Side-chain substitutions in a minibinder for ribose 5-phosphate isomerase B

The target is bacterial ribose 5-phosphate isomerase B.

Target sequence: MRIAIGSDHRGYLLKKYLKQRLREEGYVVYDFGTNSQDPCDYPQIAFPLSLAVRKGDFERGILICATGIGMSIAANKVKGIRAALCLSPETARLSREHNDANILILGGMLLKKENAEHICKVWLDSDFLNERHSRRLRQIEEFEERCQSG

Starting binder sequence: HSHMTKAQLRAQSKKEVAEIRKMMSEMLKKFLKDAKKEFKEKMAALKAKGDKKKMRKLLRDYRVEMRDMRKIFKELSQIFVAETRAKYERLAQ

Here is the predicted structure of the unmutated complex.
């Protein structure tokens, strides 16, 4: 499984930790930045990473900022992206099982690194259930098509 | 949005395309620089341990990642450019 990971400056340390841990677990992880704690604008990370996931270069993405809210807003503007802000293993599991989330969003100032690692592992190990959830996702996809064709 | 002439729209489109290409090039350069630093640090640690198998794997993985990220950034730059040009074509009509 190929994973894209990215953060702004406030998520940098958590990103660095998670990248190492995921690579140790055998995942192929590519880092879209940022590369220091120097201030940067989160959309400059979110948009390229989200487009790469949409394009199919990566099966999953992980985006980290201070609270996760900005990354969630930016990533979800990209057609075909289902970015989920998760604060617990349970919400991570449900975001996969019910919503087929393709990007995990984490708040670097809200989570201890061990908890964020657990959330990532649960999220990456959870499968989409299909069933009634597929119908609801198709409604979102159809709305995206109408707005873009517009 | 602005009420620009077709000539003004073409000039603005060229300016935005240049800015996108510069931004994407700078992001790739920063990625390549940082990835090279990380590779050198990890390689030095493996050399100190004498672990030749892991040294070969590290080198192989590094080369593949650098090649893939160059291709990815090039393709993303092309997508951003195409979307920008399409925007200005619509505004000019």
């Amino acid at each position: 499984m190929r994973i894209a990971i990215g953060s702004d400056h406030r998520g940098y340390l958590l990103k660095k930790y998670l990248k190492q841990r995921l690579r140790e677990e055998g995942y192929v992880v590519y880092d879209f930045g940022t590369n220091s704690q120097d201030p940067c604008d989160y959309p400059q990370i979110a948009f390229p990473l989200s487009l790469a996931v949409r394009k199919g270069d990566f099966e999953r993405g992980i985006l980290i900022c201070a609270t996760g809210i900005g990354m969630s807003i930016a990533a979800n503007k990209v057609k075909g992206i289902r970015a989920a802000l998760c604060l617990s293993p349970e919400t991570a599991r449900l975001s996969r099982e019910h919503n087929d989330a393709n990007i995990l969003i984490l708040g670097g100032m809200l989570l201890k690194k061990e908890n964020a690692e657990h959330i990532c592992k649960v999220w990456l190990d959870s499968d989409f259930l299909n069933e009634r959830h597929s119908r609801r996702l198709r409604q979102i996809e159809e709305f995206e098509e109408r707005c873009q064709s517009g | 949005h602005s009420h620009m002439t077709k000539a003004q729209l073409r000039a603005q489109s060229k300016k935005e395309v240049a800015e996108i290409r510069k931004m994407m090039s700078e992001m790739l350069k920063k990625f390549l620089k940082d990835a090279k630093k990380e590779f050198k640090e990890k390689m030095a640690a493996l050399k100190a341990k004498g672990d030749k198998k892991k040294m070969r794997k590290l080198l192989r993985d590094y080369r593949v990642e650098m090649r893939d990220m160059r291709k990815i950034f090039k393709e993303l730059s092309q997508i951003f450019v195409a979307e920008t040009r399409a925007k200005y074509e619509r505004l000019a009509q």

None of these binders has been made or tested, so all structures and effects on binding are predictions.

What happens when the binder's leucine 76 is changed to phenylalanine? Predicted affinity decreases relative to the parent sequence, the best design so far. Leu76, on the binder's second helix, rests against Pro48, Leu51 and Ala52 of a target helix. The mutant has no reliable modelled placement, but an aromatic ring may be too bulky for this nonpolar patch.

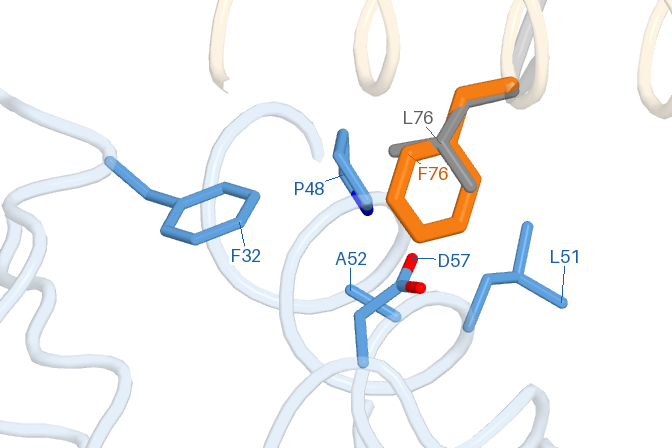
Leucine 76 to phenylalanine, overlaid on the parent's pose, with the old side chain gray, the new one orange, and target residues including Pro48, Leu51 and Ala52 blue. Throughout, dashed lines are the polar contacts of just the one model drawn; the text counts only contacts that most of the models share.

How does the binder fare with methionine 69 changed to glycine? It is predicted to bind worse. Met69, on the second helix, lies against the target's Tyr30 and Phe32. The mutant's binding geometry is uncertain, though glycine has no side chain to cover those rings and also tends to destabilize helices.

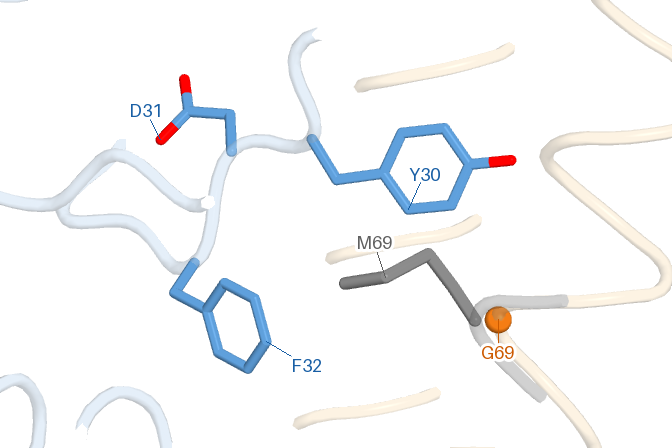
Methionine 69 to glycine, overlaid on the parent's pose beside target Tyr30, Asp31 and Phe32.

What does changing phenylalanine 31 to lysine do on the binder's first helix? The substitution is computed to be unfavorable. Phe31 only grazes the target's Asp31 and Asn35. Lysine could in principle pair with that aspartate, but no dependable complex emerges, and the slight original contacts do not explain the loss.

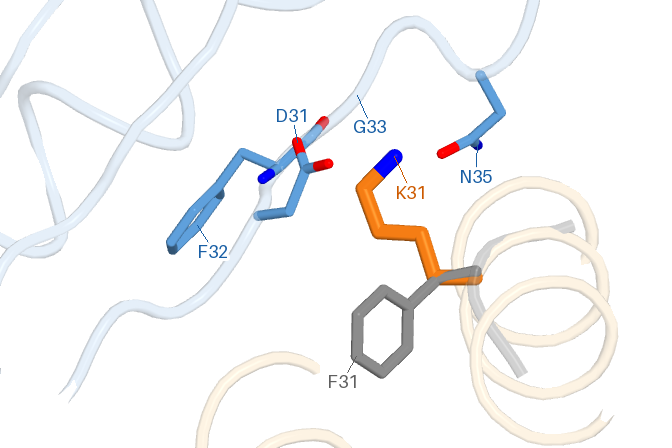
Phenylalanine 31 to lysine, superimposed on the parent's pose near target Asp31, Phe32 and Asn35.

What if the binder takes both valine 64 to methionine and glutamate 65 to lysine? The pair is expected to reduce affinity. On the second helix, Val64 hardly reaches the target's Tyr30, while Glu65 leans on that ring and forms a salt bridge with target Arg23. The mutant cannot be placed with confidence. Lysine might repel the arginine, although the two substitutions cannot be judged separately.

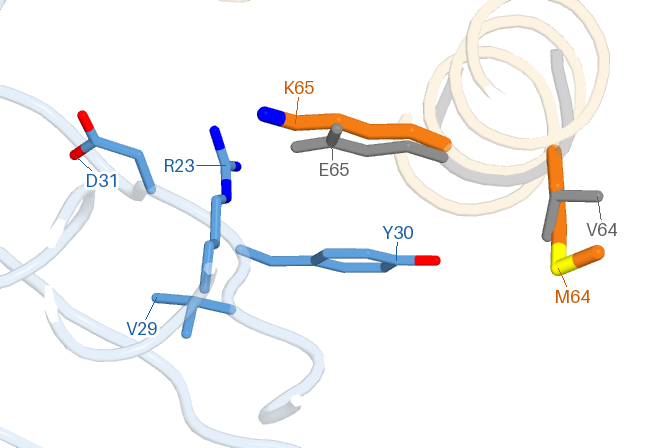
Valine 64 to methionine and glutamate 65 to lysine, overlaid on the parent's pose near target Arg23 and Tyr30.

How does changing glutamate 75 to lysine affect the binder? Predicted affinity decreases. This second-helix glutamate lies against the target's Lys55 and forms a salt bridge with it, but also sits near the like-charged target Asp57. The mutant's contacts are unresolved. Trading attraction to Lys55 for repulsion plausibly costs more than any relief near Asp57 returns.

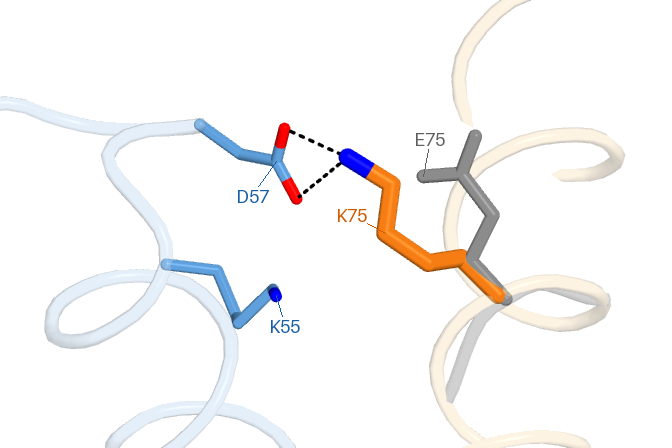
Glutamate 75 to lysine, with target Lys55 and Asp57.

What comes of combining lysine 30 to leucine with leucine 76 to valine? This binder is predicted to bind worse. Its first-helix Lys30 only brushes the target's Asn35, whereas Leu76 covers target Pro48, Leu51 and Ala52. Both substitutions introduce nonpolar residues, but one removes a charge and the other shortens a side chain. With no trustworthy complex, it is unclear which matters.

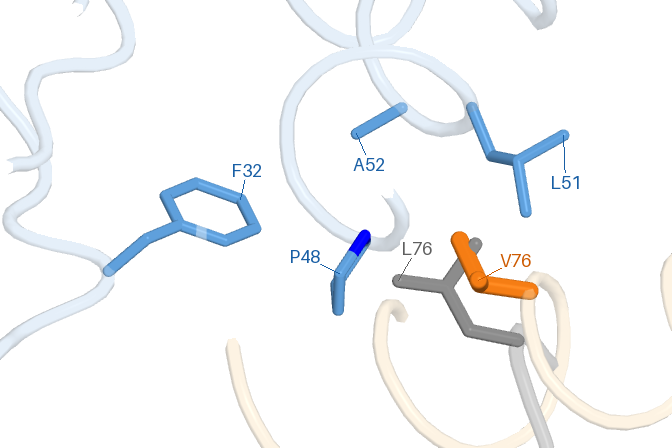
Leucine 76 to valine, with target Phe32, Pro48, Leu51 and Ala52.

What about methionine 27 to threonine together with glutamate 65 to tyrosine? The combination is computed to be unfavorable. The binder's Met27, on the first helix, has marginal contact with target Gln44 and Pro48. Tyrosine cannot keep the salt bridge from Glu65 to target Arg23, and threonine suits helices less well than methionine. Either could contribute, but the mutant's placement is uncertain.

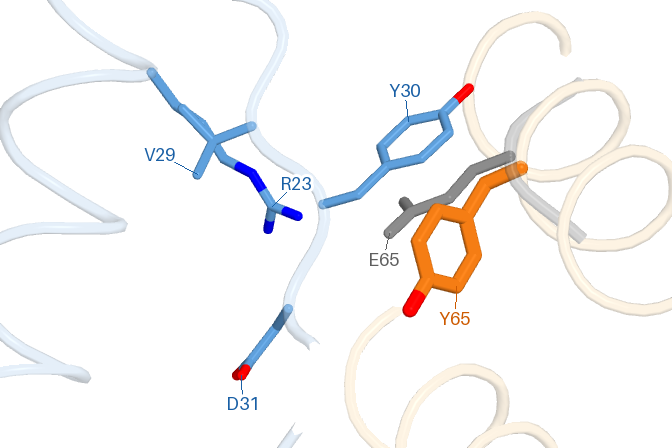
Glutamate 65 to tyrosine, laid over the parent's pose near target Arg23 and Tyr30.

How does the binder respond to changing leucine 76 to methionine? Its predicted affinity decreases. Methionine keeps the nonpolar character that suits the target's Pro48, Leu51 and Ala52, yet no convincing bound arrangement results. This suggests that shape matters too, and that a longer, more flexible chain fits less well than branched leucine.

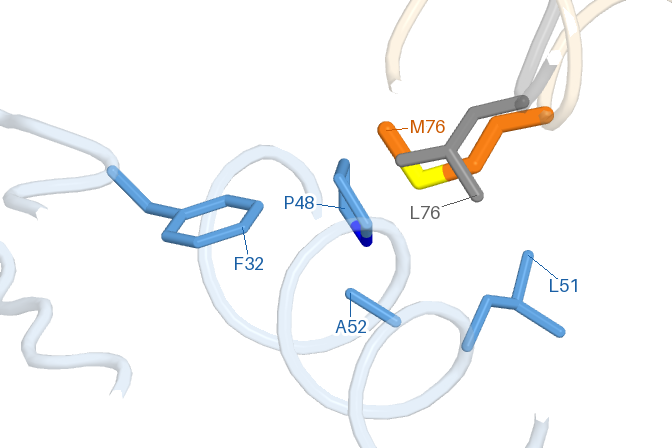
Leucine 76 to methionine, facing target Pro48, Leu51 and Ala52.

What follows from aspartate 68 to leucine and glutamate 83 to isoleucine on the binder's second helix? Together they are expected to reduce affinity. Asp68 forms a salt bridge with target Arg2 and both touches and hydrogen-bonds to target Tyr30, while Glu83 pairs with target Arg54. The new contacts are unknown, but hydrocarbon side chains cannot supply these polar interactions, a likely cost at one or both sites.

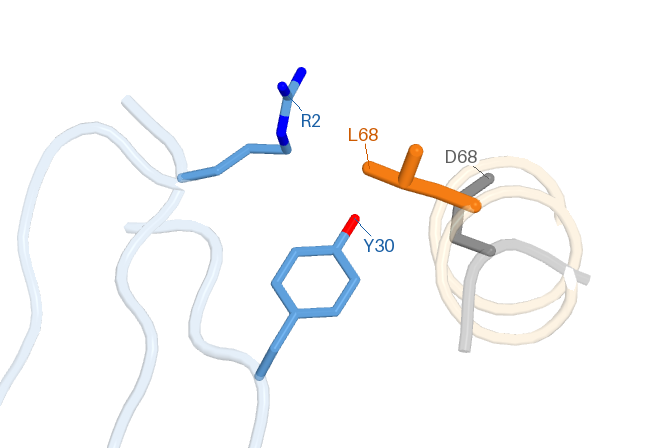
Aspartate 68 to leucine, with target Arg2 and Tyr30.

What is the effect of changing the binder's phenylalanine 31 to arginine? The mutant is predicted to bind worse. As with lysine, a ring that skims target Asp31 and Asn35 gives way to a long, positive side chain, and the binder finds no well-defined position. The nearby aspartate is apparently not enough to make a positive charge useful here.

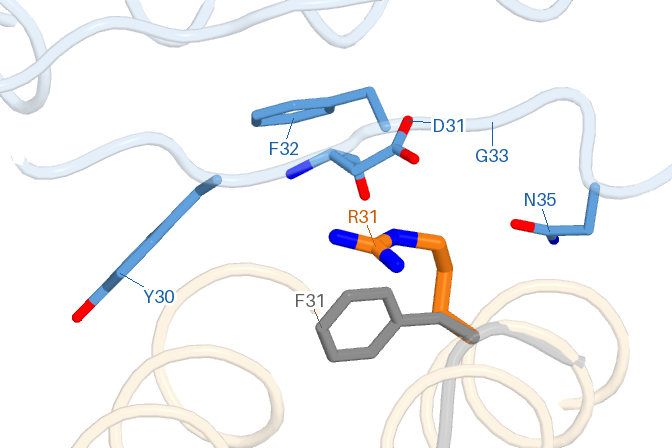
Phenylalanine 31 to arginine, overlaid on the parent's pose near target Asp31, Phe32 and Asn35.

How do aspartate 34 to glutamate and isoleucine 72 to methionine fare together? Predicted affinity decreases. The binder's first-helix Asp34 hydrogen-bonds to target Asn35, and its second-helix Ile72 nestles against target Phe32, Asp57 and Phe58. Both substitutions preserve general chemistry while extending reach. Either might spoil a close fit, though the modelled complex is too uncertain to show it.

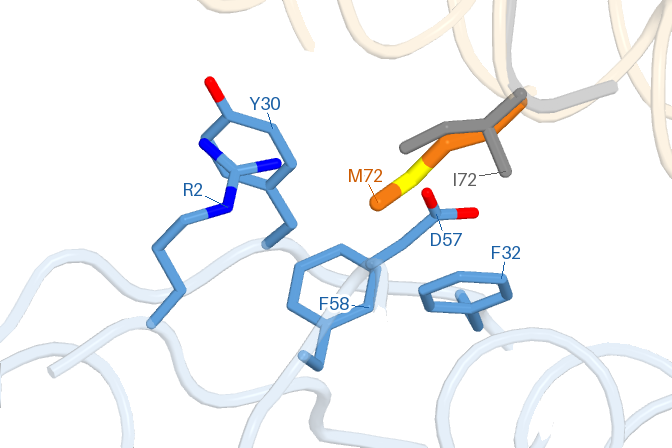
Isoleucine 72 to methionine, superimposed on the parent's pose near target Phe32, Asp57 and Phe58.

What happens with leucine 76 to alanine plus isoleucine 79 to tyrosine? These second-helix substitutions are computed to be unfavorable. Alanine offers much less surface to the target's Pro48, Leu51 and Ala52, while tyrosine adds bulk where the binder's Ile79 scarcely meets target Arg54 and Lys55. Lost packing or crowding could be responsible, and no reliable structure distinguishes them.

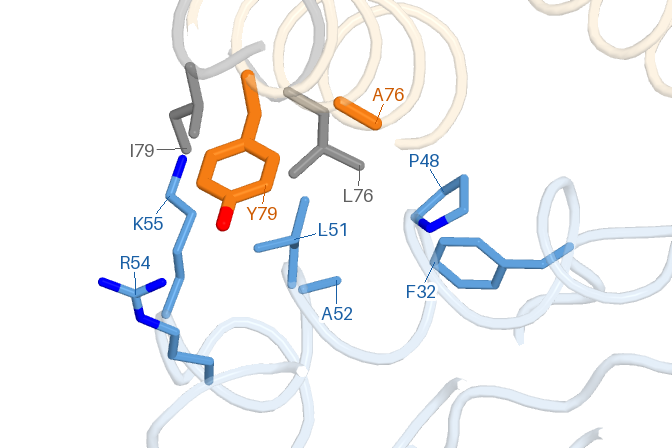
Leucine 76 to alanine and isoleucine 79 to tyrosine, with target Pro48, Leu51, Ala52, Arg54 and Lys55.

What if valine 64 to isoleucine accompanies glutamate 75 to tyrosine? The binder is predicted to bind worse, so the starting design remains the parent sequence. Val64 lies at the fringe of target Tyr30, and replacing Glu75 removes the charge that pairs with target Lys55. Losing that salt bridge would fit the earlier lysine result, but neither substitution is isolated and the mutant's contacts are unclear.

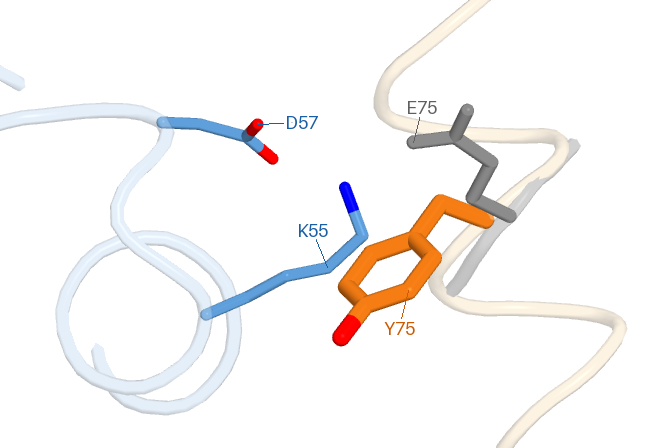
Glutamate 75 to tyrosine, laid over the parent's pose beside target Lys55 and Asp57.

What does changing the binder's phenylalanine 31 to valine do? Predicted affinity increases greatly, and this mutant becomes the parent sequence. Where phenylalanine only grazes target Asp31 and Asn35, valine sits against target Phe32, and the binder's Met27 and Phe73 now reach that ring too. A compact nonpolar residue seems to let both helices close around it, as phenylalanine, lysine and arginine may be too large to allow. The gain comes even though binder Glu38 now lies near the like-charged target Asp31 and binder Glu75 loses its packing against target Lys55.

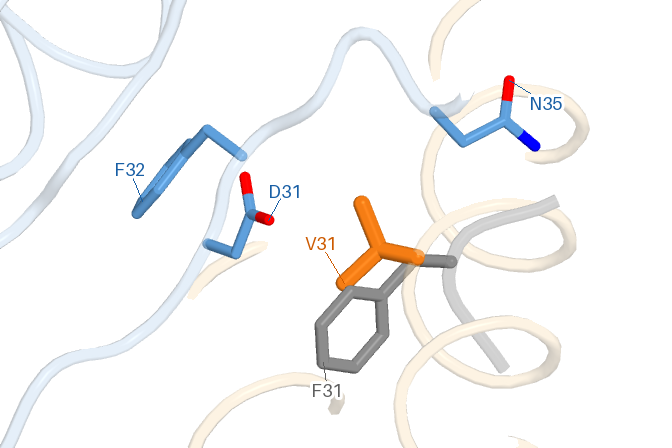
Phenylalanine 31 to valine, with target Asp31, Phe32 and Asn35.

With Val31 in place, how does the binder take methionine 69 to phenylalanine and phenylalanine 80 to tyrosine? It is predicted to bind far worse. Phe69 still meets target Tyr30 and Phe32. Further along the second helix, Phe80 contacts target Phe47, Pro48 and Leu51, but Tyr80 keeps only Leu51. Binder Met27 also loses target Phe32, and binder Leu76 loses target Lys55. A rigid ring at 69 or a hydroxyl at 80 may unsettle the nonpolar packing.

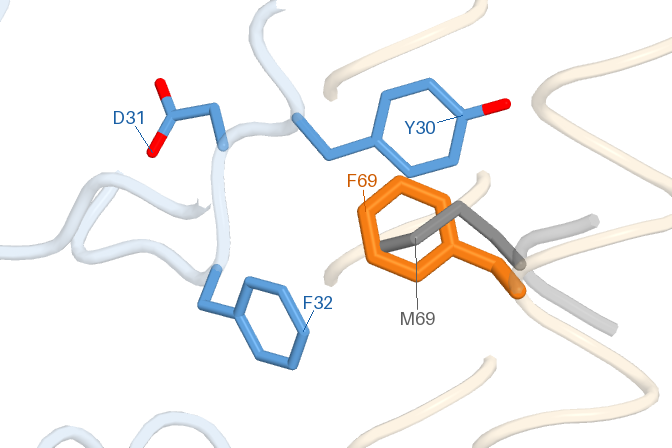
Methionine 69 to phenylalanine, with target Tyr30, Asp31 and Phe32.

What about changing glutamate 65 to phenylalanine on its own? This is expected to reduce affinity sharply. Both binder side chains lie against target Tyr30, and binder Glu38 is no longer close to the like-charged target Asp31, so the contacts do not explain the drop. Glutamate may simply suit the neighborhood of target Arg23, its partner in the starting design.

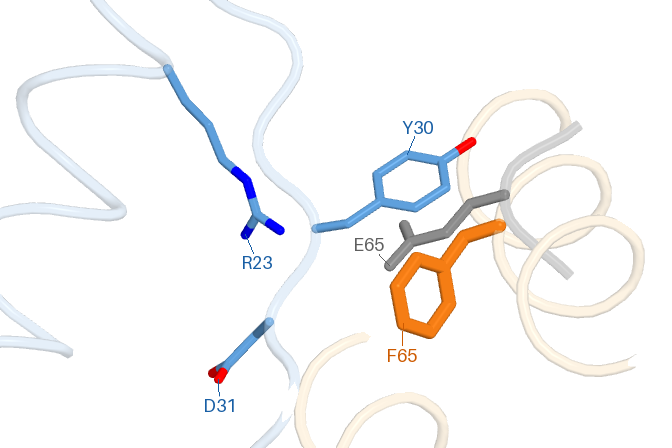
Glutamate 65 to phenylalanine, with target Arg23, Tyr30 and Asp31.

What results from changing the binder's leucine 76 to glutamate? The substitution is computed to be strongly unfavorable. In the parent sequence, Leu76 touches target Pro48, Leu51, Ala52 and Lys55, whereas the mutant has no credible bound position. Burying a carboxylate on this mostly nonpolar surface probably costs more than pairing with Lys55 could recover.

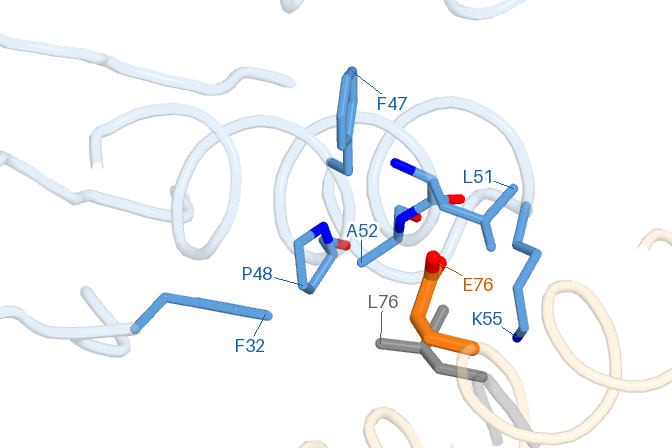
Leucine 76 to glutamate, overlaid on the parent's pose near target Pro48, Leu51, Ala52 and Lys55.

How does the binder fare with leucine 76 to valine and phenylalanine 80 to tryptophan? It is predicted to bind better, and both substitutions join Val31 in the parent sequence. Val76 keeps target Pro48, Leu51 and Ala52 but gives up Lys55, while Trp80 retains target Phe47, Pro48 and Leu51. Binder Met23 gains contact with target Gln44, and binder Glu75 again lies against Lys55. The smaller residue may make room for the broader ring one helical turn away. Neither earns the credit alone, and Val76 also appears in an earlier unfavorable pair.

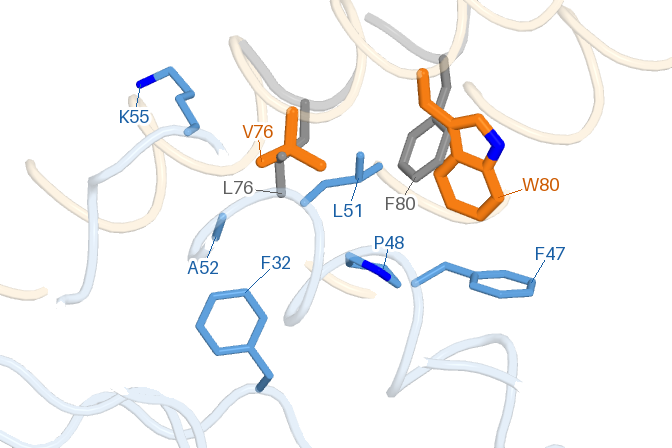
Leucine 76 to valine and phenylalanine 80 to tryptophan, with target Phe47, Pro48, Leu51, Ala52 and Lys55.

Which design ranks highest overall? The binder carrying Val31, Val76 and Trp80 does. Its modelled interface is confident, and it is predicted to bind far better than the starting design.

Final binder sequence: HSHMTKAQLRAQSKKEVAEIRKMMSEMLKKVLKDAKKEFKEKMAALKAKGDKKKMRKLLRDYRVEMRDMRKIFKEVSQIWVAETRAKYERLAQ

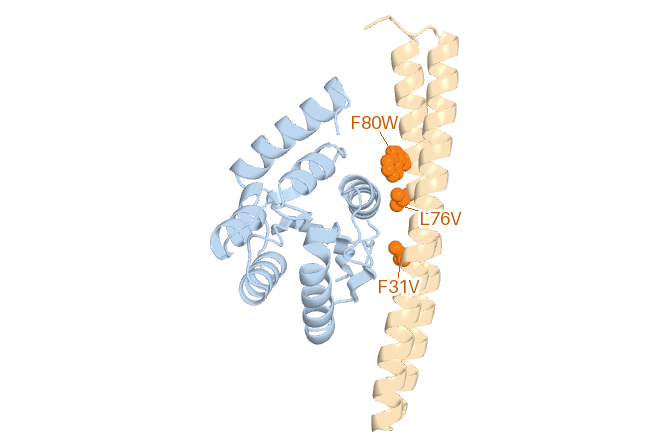
The whole final complex, with the target pale blue, the binder pale orange, and side chains that differ from the start as orange spheres.

What does this target want from a binder? The predictions favor closely fitted nonpolar side chains in two areas. Around target Phe32, they favor a compact valine at binder position 31, joined by Met27, Met69 and Phe73, with Ile72 against target Phe58. On the target's Phe47, Pro48, Leu51 and Ala52, they favor a branched aliphatic residue at binder position 76 beside an aromatic one at 80, with valine and tryptophan the best pair tried.

Around these areas, the predictions favor keeping the binder's acidic residues. Glu38 pairs with target Lys19 and Arg23, Asp68 with target Arg2, Glu75 with target Lys55, and Glu83 with target Arg54. Asp34 hydrogen-bonds to target Asn35, and Glu65 rests on target Tyr30. Support is most direct at 65 and 75, where single substitutions lower predicted affinity.

The binder residues to avoid, on these predictions, are lysine or arginine at 31, phenylalanine at 65, glycine at 69, lysine at 75, and phenylalanine, methionine or especially glutamate at 76, along with the combination of Phe69 and Tyr80.